The binder covers a patch of the target where helices present acidic side chains, a leucine, a valine and a lysine, next to a loop that offers a phenylalanine and a proline. The target is a DUF4806 domain-containing protein from Clupeocephala, and the sequence below may be only one domain of it. The binder is a nanobody. The structures are computed, and so is every verdict on whether an edit strengthens, weakens or preserves binding; nothing here is measured.

Target: MGEMAEGRTPASGPATNQGPFPVQLPITNEEDFNEAEALLKTEAVRQKMIARLAMVGGTSSTCMIRRMLAAALTNGLACKFSWAGKAYKHSEAKLPFRDTCLQDCMFVASRQCDRKLTQQTFSDIVKNWLRYAPWRAGGLKKN

Starting binder: QVQLQESGGGLVQPGGSLRLSCAASGTNYRMYAMGWYRQAPGKERELVASISSNGYTIYAESVEGRFTISRDNVKNTLYLQMNSLKPEDTAMYYCRDTVRDSWGQGTQVTVSS

Numbering runs sequentially along each chain. "The reference" is the best-ranked design so far; each variant is built from it, and edits carry forward only when a variant ranks better. At the start, CDR1 meets target E31, E35 and L39, CDR2 runs from E35 and L39 across to F21, P22, T42, V45 and K48, and CDR3 adds V99 against N34 and E35.

The first variant combines Y to N at position 32, A to T at position 33 and Y to L at position 56. In the reference, Y32 packs on target E31 and E35. A33 packs on E35 and L39, and its backbone hydrogen-bonds to E35. Y56 packs on P22, V45 and K48. The variant ranks far worse, so the reference stands. The model does not place any of the new residues reliably, which leaves no new contacts to read. Losing two aromatic rings from the interface is a plausible cause, but the three edits are not separated.

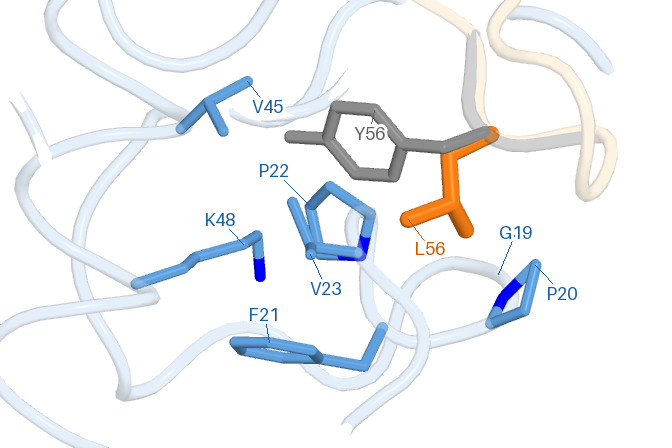
Close-up of Y56L laid onto the earlier pose, with the old side chain gray, the new one orange and target residues including P22, V45 and K48 blue. Throughout, dashed lines are the polar contacts of just the one model drawn; a bond that most other predictions lack is treated as absent in the text.

The next variant is a single edit, S to E at position 53. S53 in CDR2 hydrogen-bonds to target E35 through both its backbone and its side chain. Predicted affinity decreases by a large margin, and the reference is kept. E53 has no dependable placement. The likely reason is charge: a second acid is brought up to E35, with D32 also nearby.

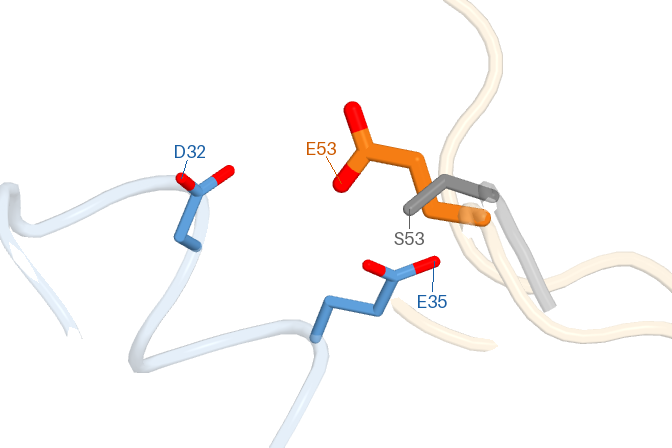
Close-up of S53E laid onto the earlier pose, with target D32 and E35.

Another variant changes S to N at position 52, G to I at position 55 and Y to I at position 56. S52 packs on target L39, G55 makes only slight contact with P20, and Y56 packs on P22, V45 and K48. This one comes out far behind in the prediction and is not carried forward. Its binding pose is unresolved. As with leucine earlier, an aliphatic side chain replaces the ring of Y56, which may contribute, though the other two edits could matter as much.

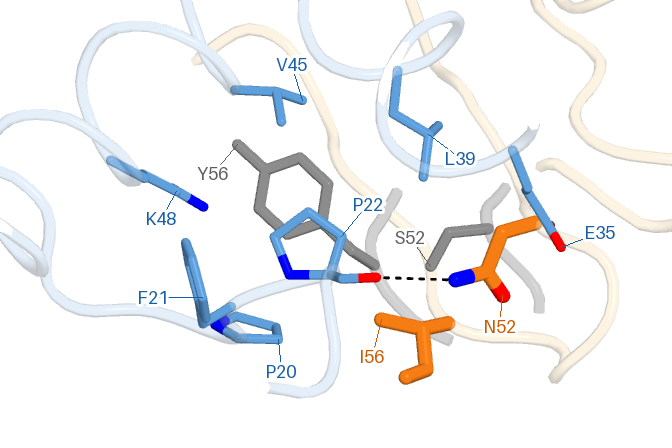
Close-up of Y56I and S52N, with target residues including P22, L39, V45 and K48.

Here the edits are Y to H at position 59, T to Y at position 98 and V to I at position 99. Y59 lightly touches target G7 and R8, T98 grazes A38, and V99 packs on N34 and E35. The variant is predicted to destabilize the complex strongly, and the reference does not change. The new side chains cannot be positioned with any certainty. The added bulk in CDR3 may fit poorly, but nothing isolates it from the edit at 59.

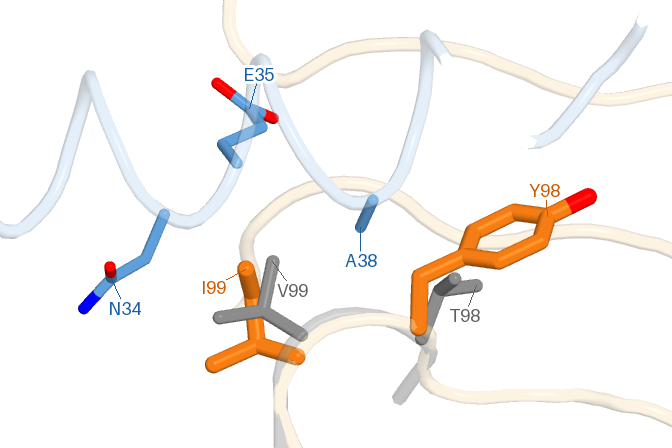
Close-up of V99I and T98Y, with target N34, E35 and A38.

The following variant pairs S to G at position 53 with Y to L at position 59. S53 makes its two kinds of hydrogen bond to target E35, while Y59 has its light contact with G7 and R8. The pair ranks worse, though not drastically, and is dropped. G53 keeps the backbone hydrogen bond to E35 but has no side chain to make the other; L59 holds no lasting contact, and the pose moves. The lost side-chain hydrogen bond probably costs something, with the share due to L59 unknown.

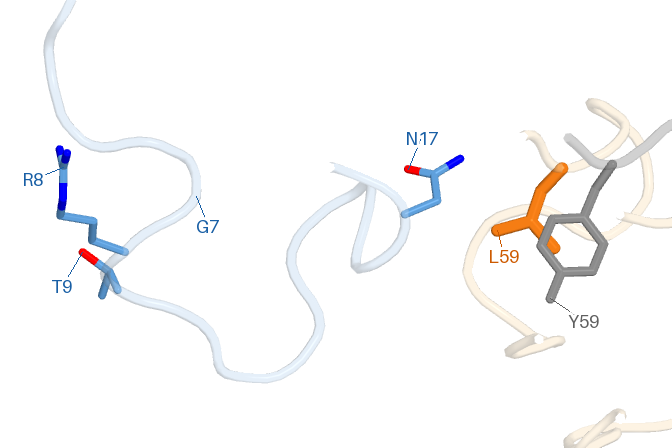
Close-up of Y59L, with target G7, R8, T9 and N17.

Next come S to R at position 52, I to T at position 58 and Y to D at position 59. S52 packs on target L39, I58 on T42, and Y59 lies lightly against G7 and R8. Predicted affinity decreases sharply; the reference remains. No trustworthy arrangement emerges for the three replacements. A large, charged arginine is an unlikely partner for L39, which may be part of the problem, but the edits cannot be told apart.

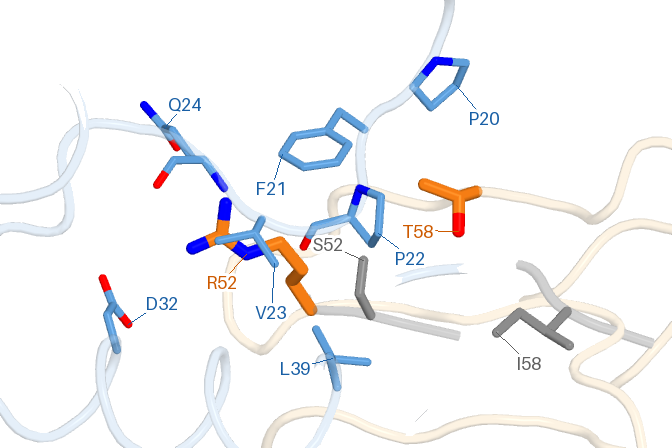
Close-up of S52R and I58T, with target residues including D32, L39 and P22.

One variant makes only the edit Y to D at position 56. Y56 packs on target P22, V45 and K48. It ranks far worse and is set aside. D56 is not confidently located. This single edit shows that the position itself is sensitive: a small, charged side chain probably cannot replace the broad surface that tyrosine lays on proline and valine, even with K48 close by.

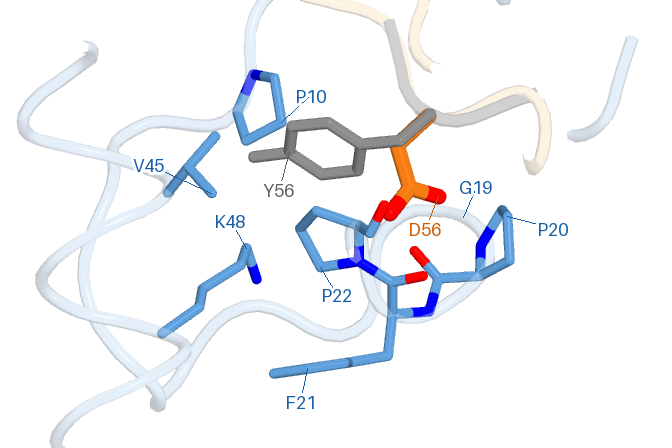
Close-up of Y56D laid onto the earlier pose, with target residues including P22, V45 and K48.

Y to K at position 32 is then combined with S to V at position 52. Y32 packs on target E31 and E35, and S52 on L39. The pair comes out well behind in the prediction, leaving the reference as it was. Neither K32 nor V52 has a reliable position. Lysine's positive charge might be expected to suit two glutamates, so charge alone evidently does not rescue this pair; the contacts do not say which edit does the harm.

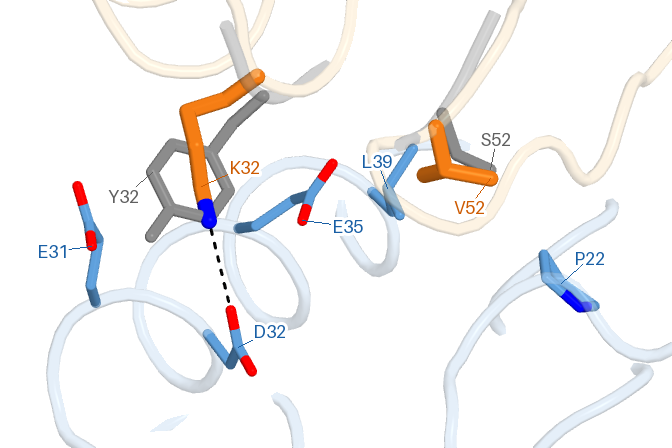
Close-up of Y32K and S52V, with target E31, E35 and L39 among the residues drawn.

Position 59 is now edited alone, Y to Q. Y59 has only its slight contact with target G7 and R8. The variant ranks about level with the reference, which is retained. The pose shifts, and Q59 lightly meets A15 and T16 instead. One weak contact replaces another, which is consistent with so little change.

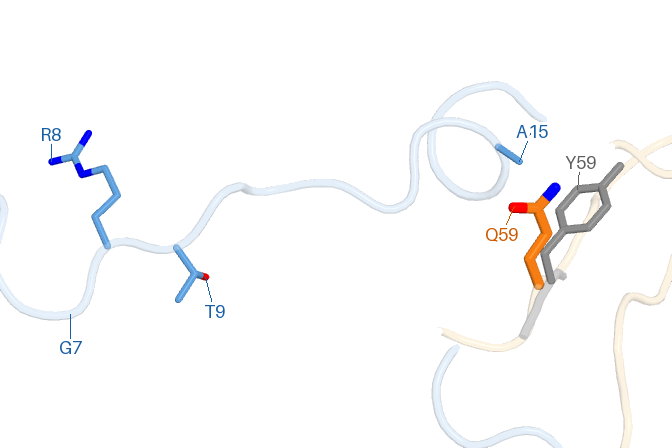
Close-up of Y59Q, with target G7, R8, T9 and A15.

The same position changes again, this time Y to W, starting from the same light touch on target G7 and R8. The variant ranks better, and W59 is carried forward in the reference. After a shift in pose, W59 packs on T16, N17 and Q18, and its backbone hydrogen-bonds to the backbone of T16. Y56 gains N17, and the backbone of T57 pairs with that of Q18, while A33 no longer packs on L39. The larger aromatic surface probably helps to hold this loop.

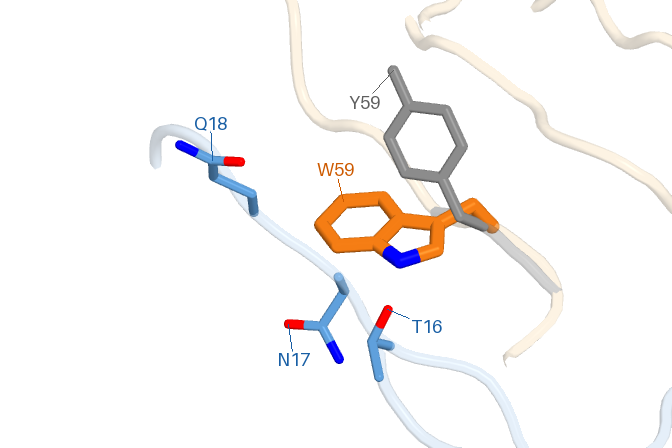
Close-up of Y59W with the old binder laid onto the new pose, and target T16, N17 and Q18.

With W59 in place, the next variant changes N to W at position 54. The side chain of N54 hydrogen-bonds to the backbone of target F21. The edit is predicted to destabilize the complex severely, and N54 stays. W54 packs on P22, V23 and Q24, but the pose shifts, the hydrogen bond to F21 is gone and Y56 loses V45. The new packing apparently does not repay what is lost.

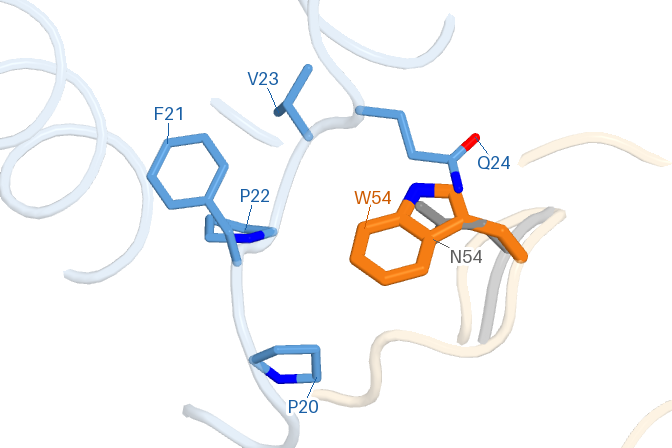
Close-up of N54W with the old binder laid onto the new pose, and target F21, P22, V23 and Q24.

N to W at position 54 returns alongside R to N at position 30. R30 in CDR1 lightly touches target D32, and N54 still bonds to the backbone of F21. The double variant ranks far worse, and neither edit is kept. N30 finds no stable partner. W54 packs on P22, V23, Q24 and L39, but Y56 again loses V45, and the backbone hydrogen bonds from T57 to Q18 and from W59 to T16 disappear. Since W54 alone is already costly, this result says little about position 30.

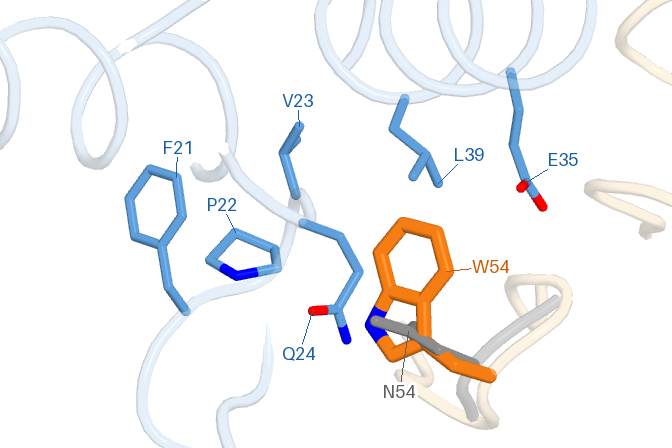
Close-up of N54W with the old binder laid onto the new pose, and target P22, V23, Q24 and L39.

The single edit here is A to Y at position 33. A33 packs on target E35 and hydrogen-bonds to it through its backbone. Predicted affinity is essentially unchanged, so the reference keeps A33. Y33 retains the backbone hydrogen bond and packs on E35, A38 and L39, with some movement of the pose. The contacts do not explain why this extra packing brings no gain.

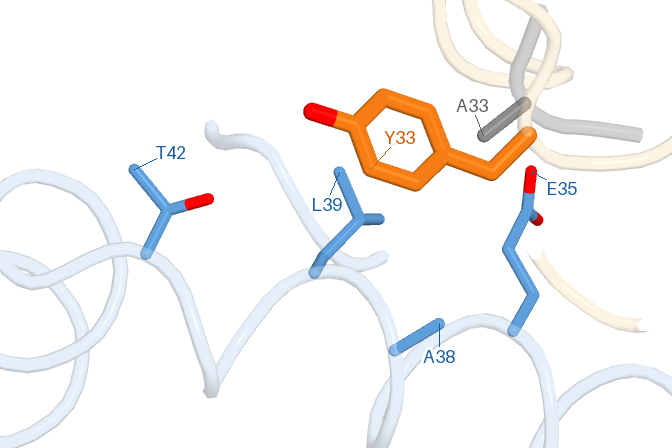
Close-up of A33Y, with target E35, A38, L39 and T42.

Moving to CDR3, a variant changes R to E at position 96, where the arginine has no lasting contact with the target. It is predicted to destabilize the complex, though less severely than many others, and is not adopted. E96 makes no steady contact either, and the pose shifts. The listed contacts leave the loss unexplained.

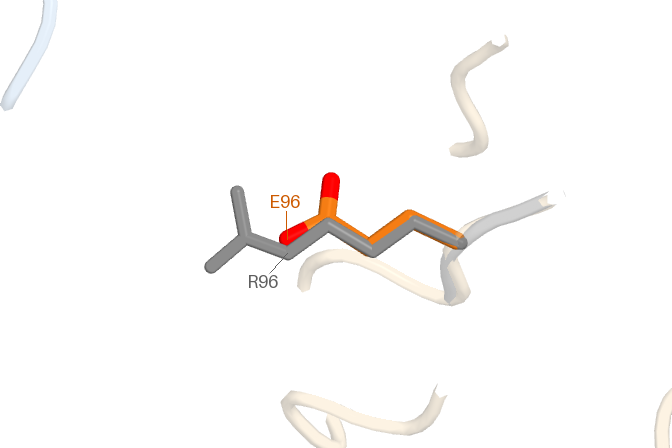
Close-up of R96E with the old binder laid onto the new pose; no target residue lies close enough to be drawn.

Three edits come next: N to T at position 28, A to Y at position 33 and I to A at position 58. N28 has no steady contact, A33 packs on and hydrogen-bonds to target E35, and I58 packs on T42. Together they come out ahead in the prediction, and T28, Y33 and A58 join W59 in the reference. Y33 packs on E35, A38 and L39 and keeps its backbone hydrogen bond; A58 lies lightly against T16 and N17, and T28 touches nothing. Because Y33 alone is neutral, the gain seems to depend on the combination, but the share of each edit is unknown.

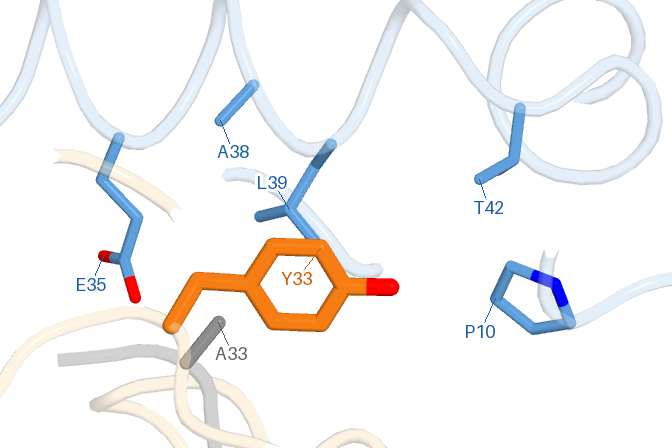
Close-up of A33Y, with target E35, A38, L39 and T42 among the residues drawn.

Position 30 now changes alone, R to F. In the current reference, R30 forms a salt bridge with target D32. The variant ranks far worse, and arginine remains. F30 is given no credible placement. Phenylalanine carries no charge to pair with D32, the probable source of the loss.

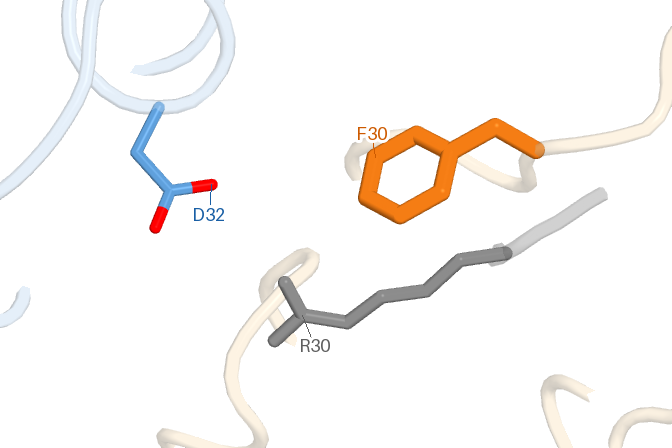
Close-up of R30F, with target D32.

Next door, M becomes I at position 31, a residue with no steady contact to the target. The prediction shows no meaningful change, and M31 is retained. I31 does not settle against the target either, although the pose shifts. One hydrophobic side chain away from the interface replaces another, so a near-neutral result is unsurprising.

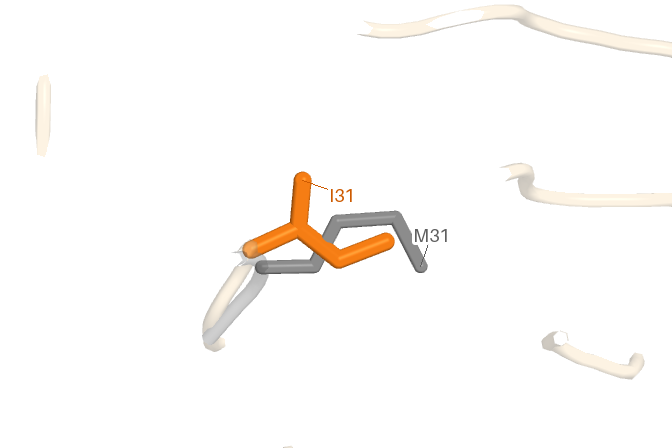
Close-up of M31I with the old binder laid onto the new pose; no target residue lies close enough to be drawn.

The last variant pairs S to A at position 52 with T to L at position 98. S52 packs on target L39, and T98 lightly touches A38. Predicted affinity increases, and both edits enter the reference. A52 still packs on L39, and L98 still only brushes A38. Two less polar side chains facing leucine and alanine may suit this patch, but the listed contacts hardly change and the edits are not separated.

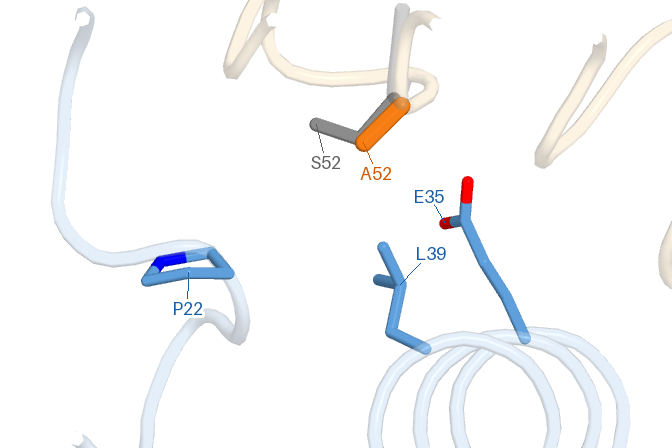
Close-up of S52A, with target P22, E35 and L39.

The best design therefore carries N28T, A33Y, S52A, I58A, Y59W and T98L, and it ranks far better than the start.

Final binder: QVQLQESGGGLVQPGGSLRLSCAASGTTYRMYYMGWYRQAPGKERELVASIASNGYTAWAESVEGRFTISRDNVKNTLYLQMNSLKPEDTAMYYCRDLVRDSWGQGTQVTVSS

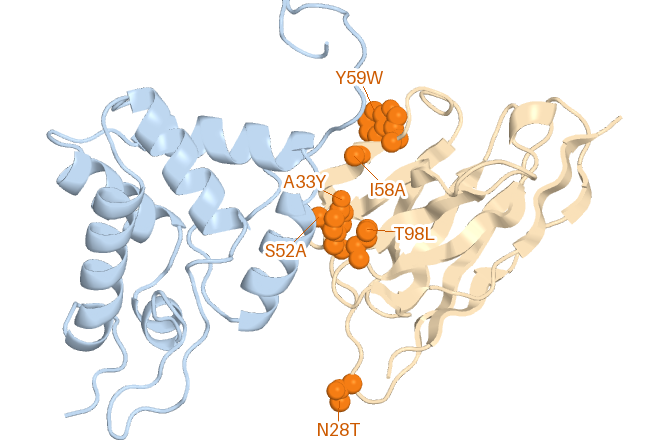
The whole final complex, with the target pale blue, the binder pale orange and the side chains that differ from the start shown as orange spheres.

What this target wants, as far as the predictions favor anything, is a CDR2 that grips the loop from A15 to P22 while CDR1 and CDR3 rest on the helix around E31 to L39. Position 59 gives the clearest lesson: tryptophan alone improves the ranking and, in the final model, contacts A15 through Q18, whereas glutamine is neutral. Position 56 favors tyrosine, which packs on N17, P22, V45 and K48; aspartate alone is very costly, and leucine and isoleucine appear only in losing combinations. Position 54 favors asparagine, whose side chain hydrogen-bonds to the backbone of F21, over a bulky tryptophan.

Around E35, position 53 favors a small side chain that can hydrogen-bond, and an added acid there should be avoided. Arginine at position 30 is worth keeping opposite D32. Tyrosine at position 32 packs on E31 and E35, though its replacements were only tried alongside other edits. Tyrosine at position 33 adds contact with A38, L39 and T42, but helps only in company. Position 52 accepts a small residue, serine or alanine, against L39; asparagine, arginine and valine all sit in losing combinations. Alanine at 58 and leucine at 98 are supported only as parts of winning sets, and valine at 99 is best left alone until isoleucine is tried by itself. Contacts are not the whole story either: R96 touches nothing on the target, yet reversing its charge is predicted to hurt.